The target is a putative CDP-L-6-deoxy-altrose synthase from Gammaproteobacteria.

Target sequence: MDQVTISLPPGVIITPLKKIFNPKGNLFHVMKATDPGYFDFGEAYITTINTGEIKGWKKHFEMVLNLIVICGEVEFFIYNESLISTYSIVLSRDNYNRLTIPAGYWVAFKGISDDENIVLNIASIEHASEEAINVSIDSFSLN

Starting nanobody, numbered sequentially along the chain: QVQLQESGGGLVQAGGSLRLSCAASGNTFSSKAMGWYRQAPGKEREFVAAINFLGDTKYADSVKGRFTISRDNAKNTVYLQMNSLKPEDTAVYYCASISRKYWGQGTQVTVSS

Folding the sequences together gives this model.
């Protein structure tokens, strides 16, 4: 029986991030200009997602996404049209990594934790509405 | 820096066709998404079409099915094929990077009824 293995899509980077304990409050690294996945700074924003809700699919034409889950737990889905496959990863402060997604992938994400789920994006370009396309969540399999 | 130069505009009868070209100077063309925008007298500049370096495209609803954007990376050029032109398409057409950081000077397209 052949098994199908879903590997990290080309150009996608998962970078472990430091957490520094302090009894007055911890420090969580997010990104340095010298880090893998940095190309330029366009804008940074946070977005939230309620438990069980799914946002997507969205494909950027140029923006490189650098995504960090700063609160809660969020599952990210990356659909590769060329491989007809979906890669997924759950991120949180307990699985604390920056997810870098180059342009050209379809991306969706789902709120997992019962608390507020908050994603920080450190984007390589500023937002422009014509720079991305959207299709319904039913357009591709999440699995 | 990066310079963009449009060509191919002109006067055409309704129902006709034109092909616009946008030549880019500079080394970043192959990594950039490019777009066409237009501005009619007294109106705000509006999006027409975009293409990225992978060939993904997006069109404004008003031009879907009539306009086709394409790119030739060897020539650092983006094209806009405009078919079934209407008087409403009359505008100055601008080539730009999708970030809107770089703009061409524009080329006039006039569609007579």

Every structure and change in binding described here is a computed prediction, and none has been measured.

## Step 1: F53S

The binder's F53, in CDR2, only grazes the target's F61 and A103. Is F53S predicted to increase binding, decrease it or leave it unchanged?

Essentially unchanged. Serine makes no lasting contact, and the salt bridge from the binder's K32 to the target's E62 disappears. The aromatic ring probably contributes little. The starting sequence remains the working design.

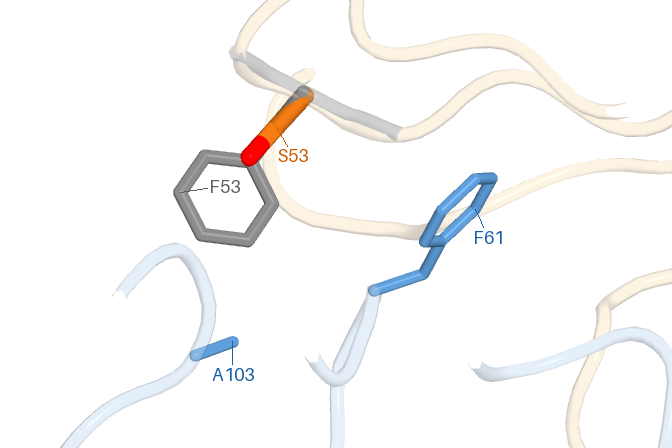
F53S is shown near the target's F61 and A103, with the old side chain gray, the new one orange and target residues blue. Dashes in these pictures mark polar contacts in a single prediction; a bond that most other predictions lack is treated as absent in the text.

## Step 2: K58L

The binder's K58, in CDR2, lies against the target's F61, E130 and I133 and hydrogen-bonds to the backbone of S129 and A132. Is the K58L variant predicted to hold the target more tightly?

Seemingly not; its grip loosens greatly, and no reliable pose emerges. Leucine is hydrophobic like lysine's stem, but lacks the reach and the amino group that likely anchor this position. K58 stays.

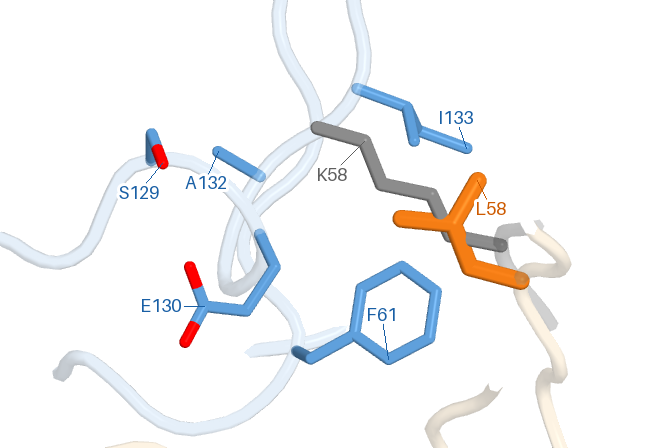
K58L is shown with the target's F61, S129, E130, A132 and I133.

## Step 3: K32Y+A33W+I98R

In CDR1, K32 forms a salt bridge with the target's E62, while A33 rests on F61 and makes a backbone hydrogen bond to E62. In CDR3, I98 packs against the target's E62, E130 and E131. Might K32Y+A33W+I98R be expected to bind more poorly?

Yes, poorer binding is expected. The binder shifts: Y32 meets the target's G11, F39, V64 and P102, W33 lies on E62, and R98 reaches F39. Framework residues Y37 and F47 lose the target's E130. The larger side chains may not fit the original pose, though none can be blamed individually. All are discarded.

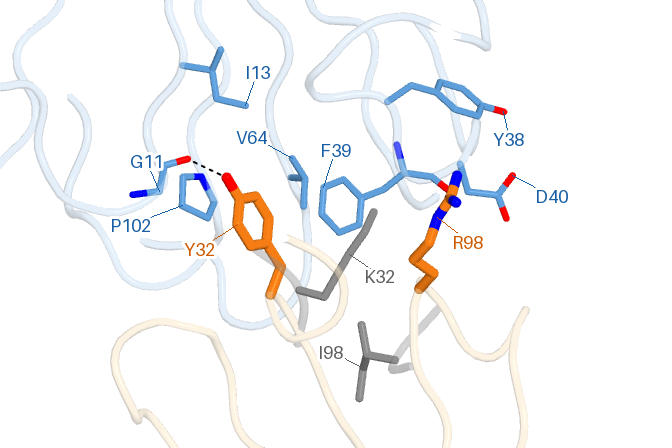
I98R and K32Y appear near the target's G11, F39, V64 and P102, with the old binder overlaid on the new pose.

## Step 4: K32R+N52S+T57V

The binder's K32 pairs with the target's E62. In CDR2, N52 packs against the target's F61 and hydrogen-bonds to its backbone, while T57 brushes the same residue. Does predicted binding rise, fall or stay level with K32R+N52S+T57V?

It rises. R32 keeps the salt bridge, S52 stays against F61 without the hydrogen bond, and V57 lightly touches F61 and I133. Arginine may pair better with the glutamate, or serine may fit more easily beside the ring, but this step cannot separate the effects. All three swaps enter the working design.

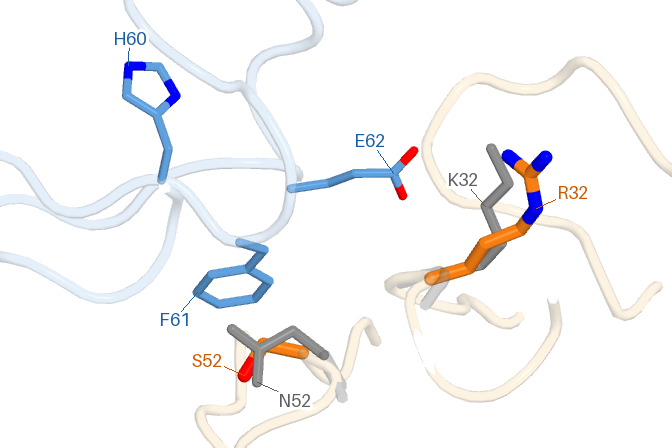
N52S and K32R are shown beside the target's H60, F61 and E62.

## Step 5: I51P+D56P+S99A

In CDR2, I51 grazes the target's F61, while D56 packs against K59 and F61 and forms a salt bridge with K59. In CDR3, S99 skims the target's E62 and I125. Does I51P+D56P+S99A give a tighter modelled hold?

Apparently not; the hold is much weaker, with no dependable pose. Prolines restrict the backbone and could distort CDR2, and the charge facing K59 is gone. The working design is retained.

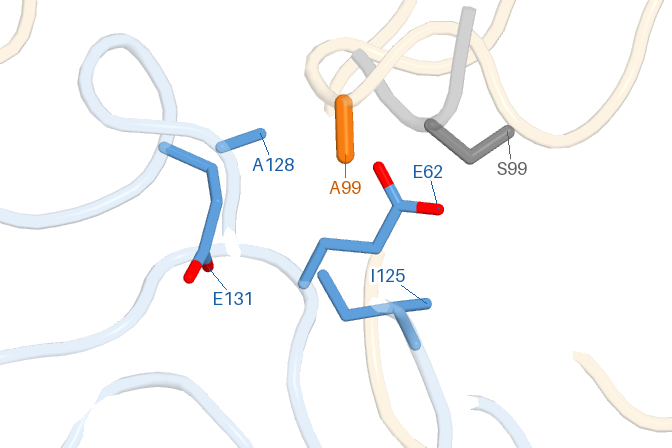
S99A is shown with the target's E62, I125, A128 and E131.

## Step 6: R32G+S52Y+D56L

The binder's R32 and D56 form salt bridges with the target's E62 and K59, respectively, and S52 sits against F61. Should R32G+S52Y+D56L be expected to weaken binding?

Yes, far weaker binding is expected, and no convincing pose is found. Removing both charges while crowding F61 with a tyrosine could explain this, although each swap's share is unknown. None is kept.

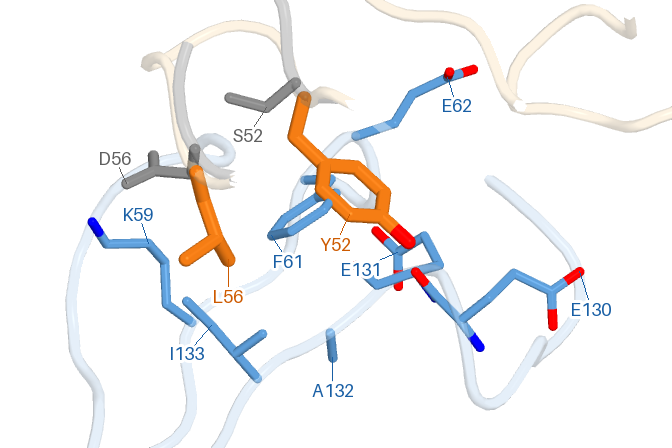
S52Y and D56L are placed on the earlier pose, near the target's K59, F61 and E62.

## Step 7: V57T

The binder's V57 makes only glancing contact with the target's F61 and I133. Would you class predicted binding after V57T as increased, decreased or unchanged?

About unchanged. Threonine, similar in shape, touches the same residues just as lightly. This reversal suggests that the gain in step 4 comes from K32R, N52S or both. The working design keeps V57.

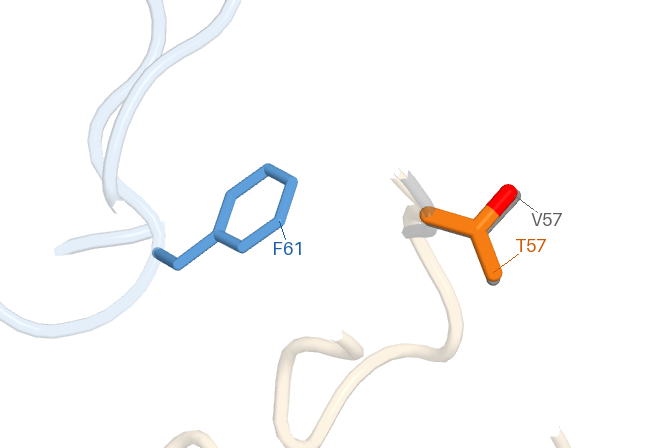
V57T is shown beside the target's F61.

## Step 8: A33V

The binder's A33 rests on the target's F61 and makes a backbone hydrogen bond to E62. Is the A33V variant modelled to grip more firmly?

Seemingly not; its grip slackens sharply, leaving no trustworthy pose. Valine's branched side chain probably needs more room than this close approach allows, which also fits the result with tryptophan in step 3. A33 stays.

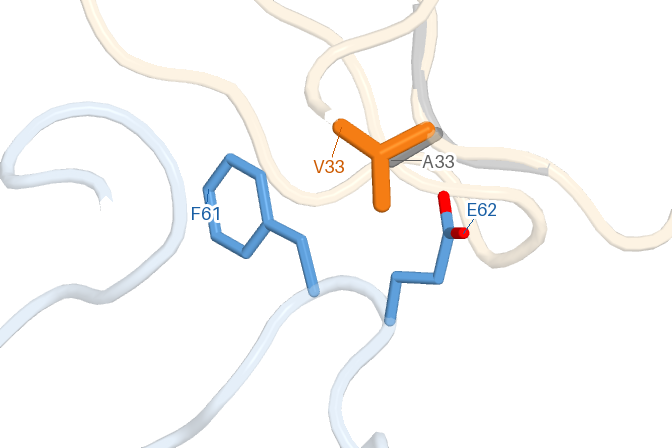
A33V is placed on the earlier pose, next to the target's F61 and E62.

## Step 9: R100N

The binder's R100, in CDR3, forms a salt bridge with the target's E130. Might the R100N variant be expected to bind more poorly?

No; it should bind better. N100 has no steady contact with the target, and the binder's I98 no longer packs against E62. These losses do not explain the gain, but they suggest that this salt bridge is dispensable. R100N joins the working design.

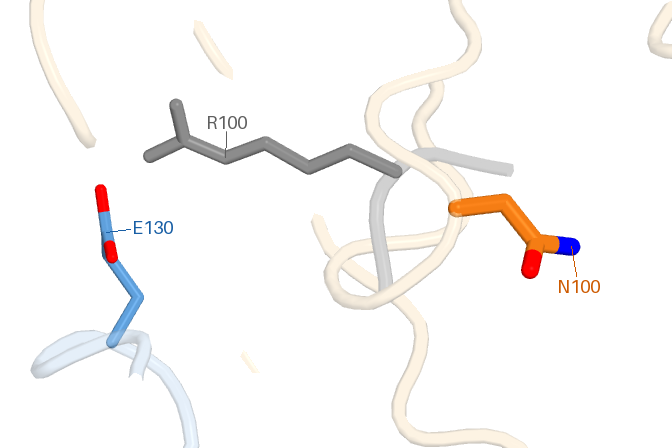
R100N is shown with the target's E130.

## Step 10: D56N

The binder's D56 lies against the target's K59 and F61 and pairs with the charge of K59, but also sits near the similarly charged E81. Does D56N raise, lower or preserve predicted binding?

It lowers it greatly. N56 still touches F61 but loses K59. Because asparagine is nearly the same size and uncharged, attraction to K59 likely outweighs any repulsion from E81. That loss may also contribute to steps 5 and 6. D56 stays.

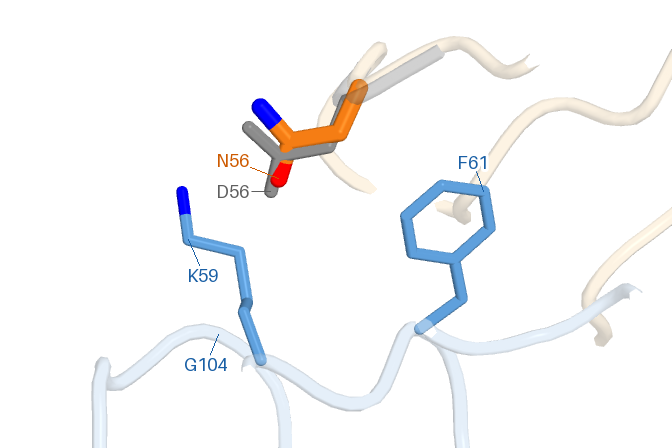
D56N is shown with the target's K59, F61 and G104.

## Step 11: A50V

The binder's A50, in CDR2, packs against the target's F61. Is the A50V variant predicted to hold on more tightly?

Seemingly not; its grip loosens. V50 still meets F61, so the contacts alone do not explain the decline. The extra bulk may keep the ring from settling as closely. A50 is retained.

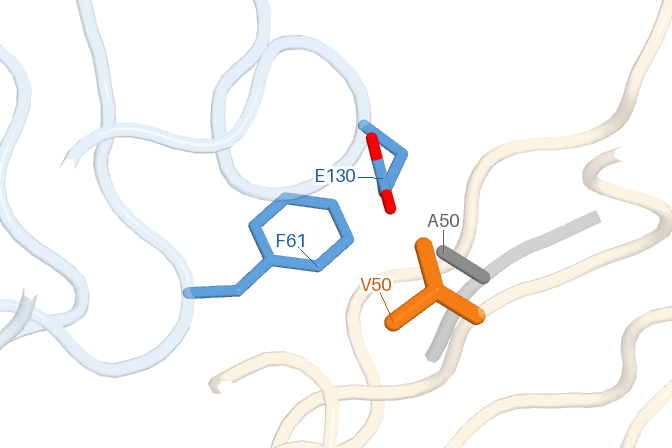
A50V is shown near the target's F61 and E130.

## Step 12: L54R+D56S+K58R

In CDR2, L54 brushes the target's A103 and G104, and D56 pairs with K59. The binder's K58 packs against the target's F61, E130 and I133 while bonding to the backbone of S129 and A132. Would poorer binding be expected from L54R+D56S+K58R?

Yes, much poorer binding is expected, with no credible pose. Losing the charge at position 56 could be enough, so neither arginine can be judged separately. The swaps are dropped.

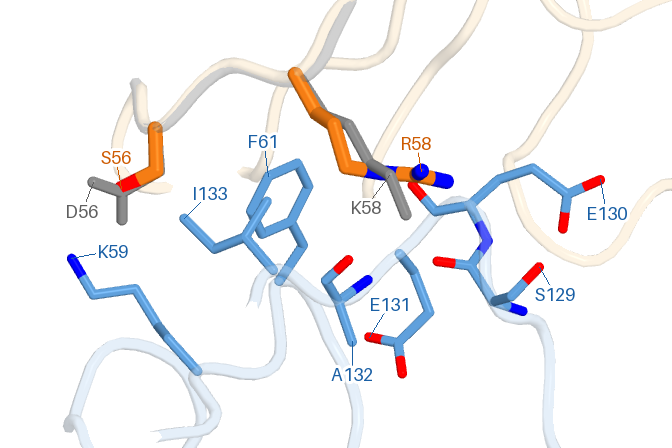
K58R and D56S are placed on the earlier pose, near the target's K59, F61, S129, E130, A132 and I133.

## Step 13: F53W+D56G+S99R

The binder's F53 grazes the target's F61, and D56 pairs with K59. In the current working design, S99 hydrogen-bonds to the target's E62 and packs against I125. Is predicted binding stronger, weaker or the same with F53W+D56G+S99R?

Far weaker, and the pose cannot be placed reliably. The missing aspartate is again a likely cause, though the larger residues at 53 and 99 may add crowding. The working design stands.

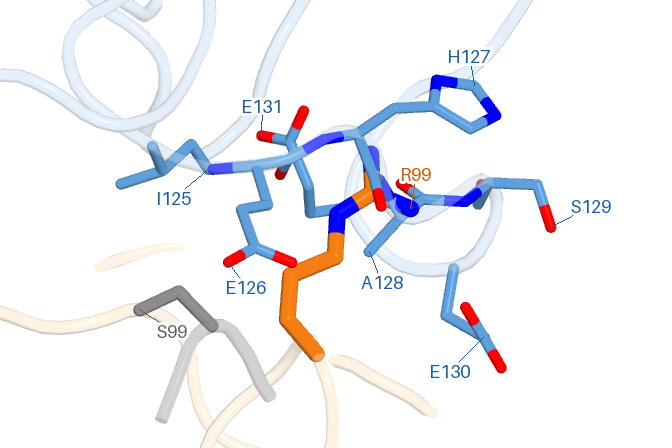
S99R is placed on the earlier pose, beside the target's stretch from I125 to E131.

## Step 14: S99H

The hydroxyl-bearing S99 of the binder hydrogen-bonds to the target's E62 and lies against I125. Does the S99H variant have a firmer predicted grip?

Apparently not; its grip weakens. H99 keeps the contact with I125 but loses the hydrogen bond. A small hydroxyl probably suits the approach to E62 better than a ring does. S99 stays.

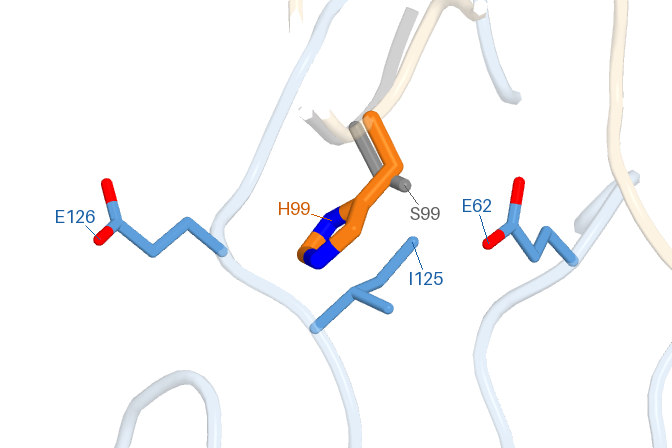
S99H is shown with the target's E62, I125 and E126.

## Step 15: I98K

The binder's I98 packs against the target's E130. Might I98K be expected to impair binding?

Yes, binding should be far poorer, and no reliable pose remains. Despite the nearby glutamates, this position seems to need compact hydrophobic packing more than a positive charge, consistent with the result for arginine in step 3. I98 is kept.

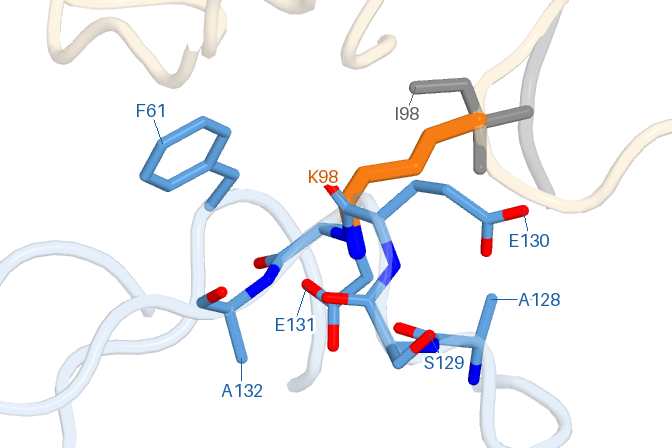
I98K is placed on the earlier pose, near the target's F61, E130 and E131.

## What the target favors

The best design comes from step 9 and carries K32R+N52S+T57V+R100N. It is predicted to bind far better than the starting nanobody, with a confidently modelled interface.

Final sequence: QVQLQESGGGLVQAGGSLRLSCAASGNTFSSRAMGWYRQAPGKEREFVAAISFLGDVKYADSVKGRFTISRDNAKNTVYLQMNSLKPEDTAVYYCASISNKYWGQGTQVTVSS

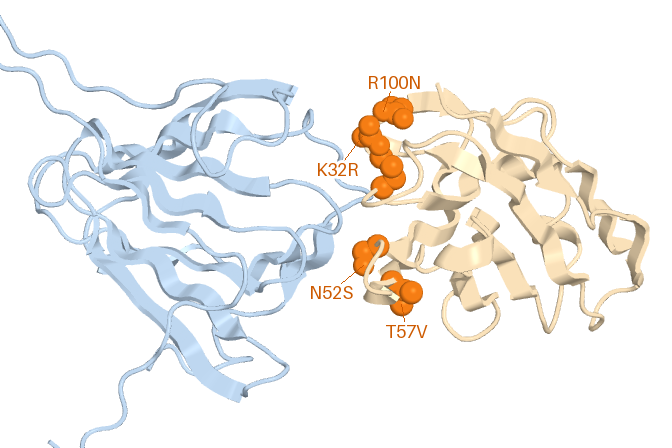
The final complex is shown with the target pale blue, the binder pale orange and the side chains that differ from the start as orange spheres.

The predictions favor small side chains around the target's exposed loop at F61 and E62: alanine at binder positions 33 and 50, and serine at 52 as part of a combined swap. They also favor aspartate at 56 facing the target's K59, and lysine at 58 reaching the backbone of S129 and A132.

The target's E62 is met by the binder's R32 and the hydroxyl of S99. The target's E130 is held by the binder's hydrophobic I98 and framework residues Y37 and F47, while the binder's K101 pairs with the target's E126. Of these, Y37, F47 and K101 are never swapped, so their importance is inferred from contacts alone.

Binder position 53 tolerates serine, 57 accepts threonine or valine, and 100 does better with asparagine than arginine. The predictions argue against adding bulk at 33, 50 or 99, removing the negative charge at 56, putting leucine at 58, or placing a positive charge at 98 simply because the target is acidic nearby.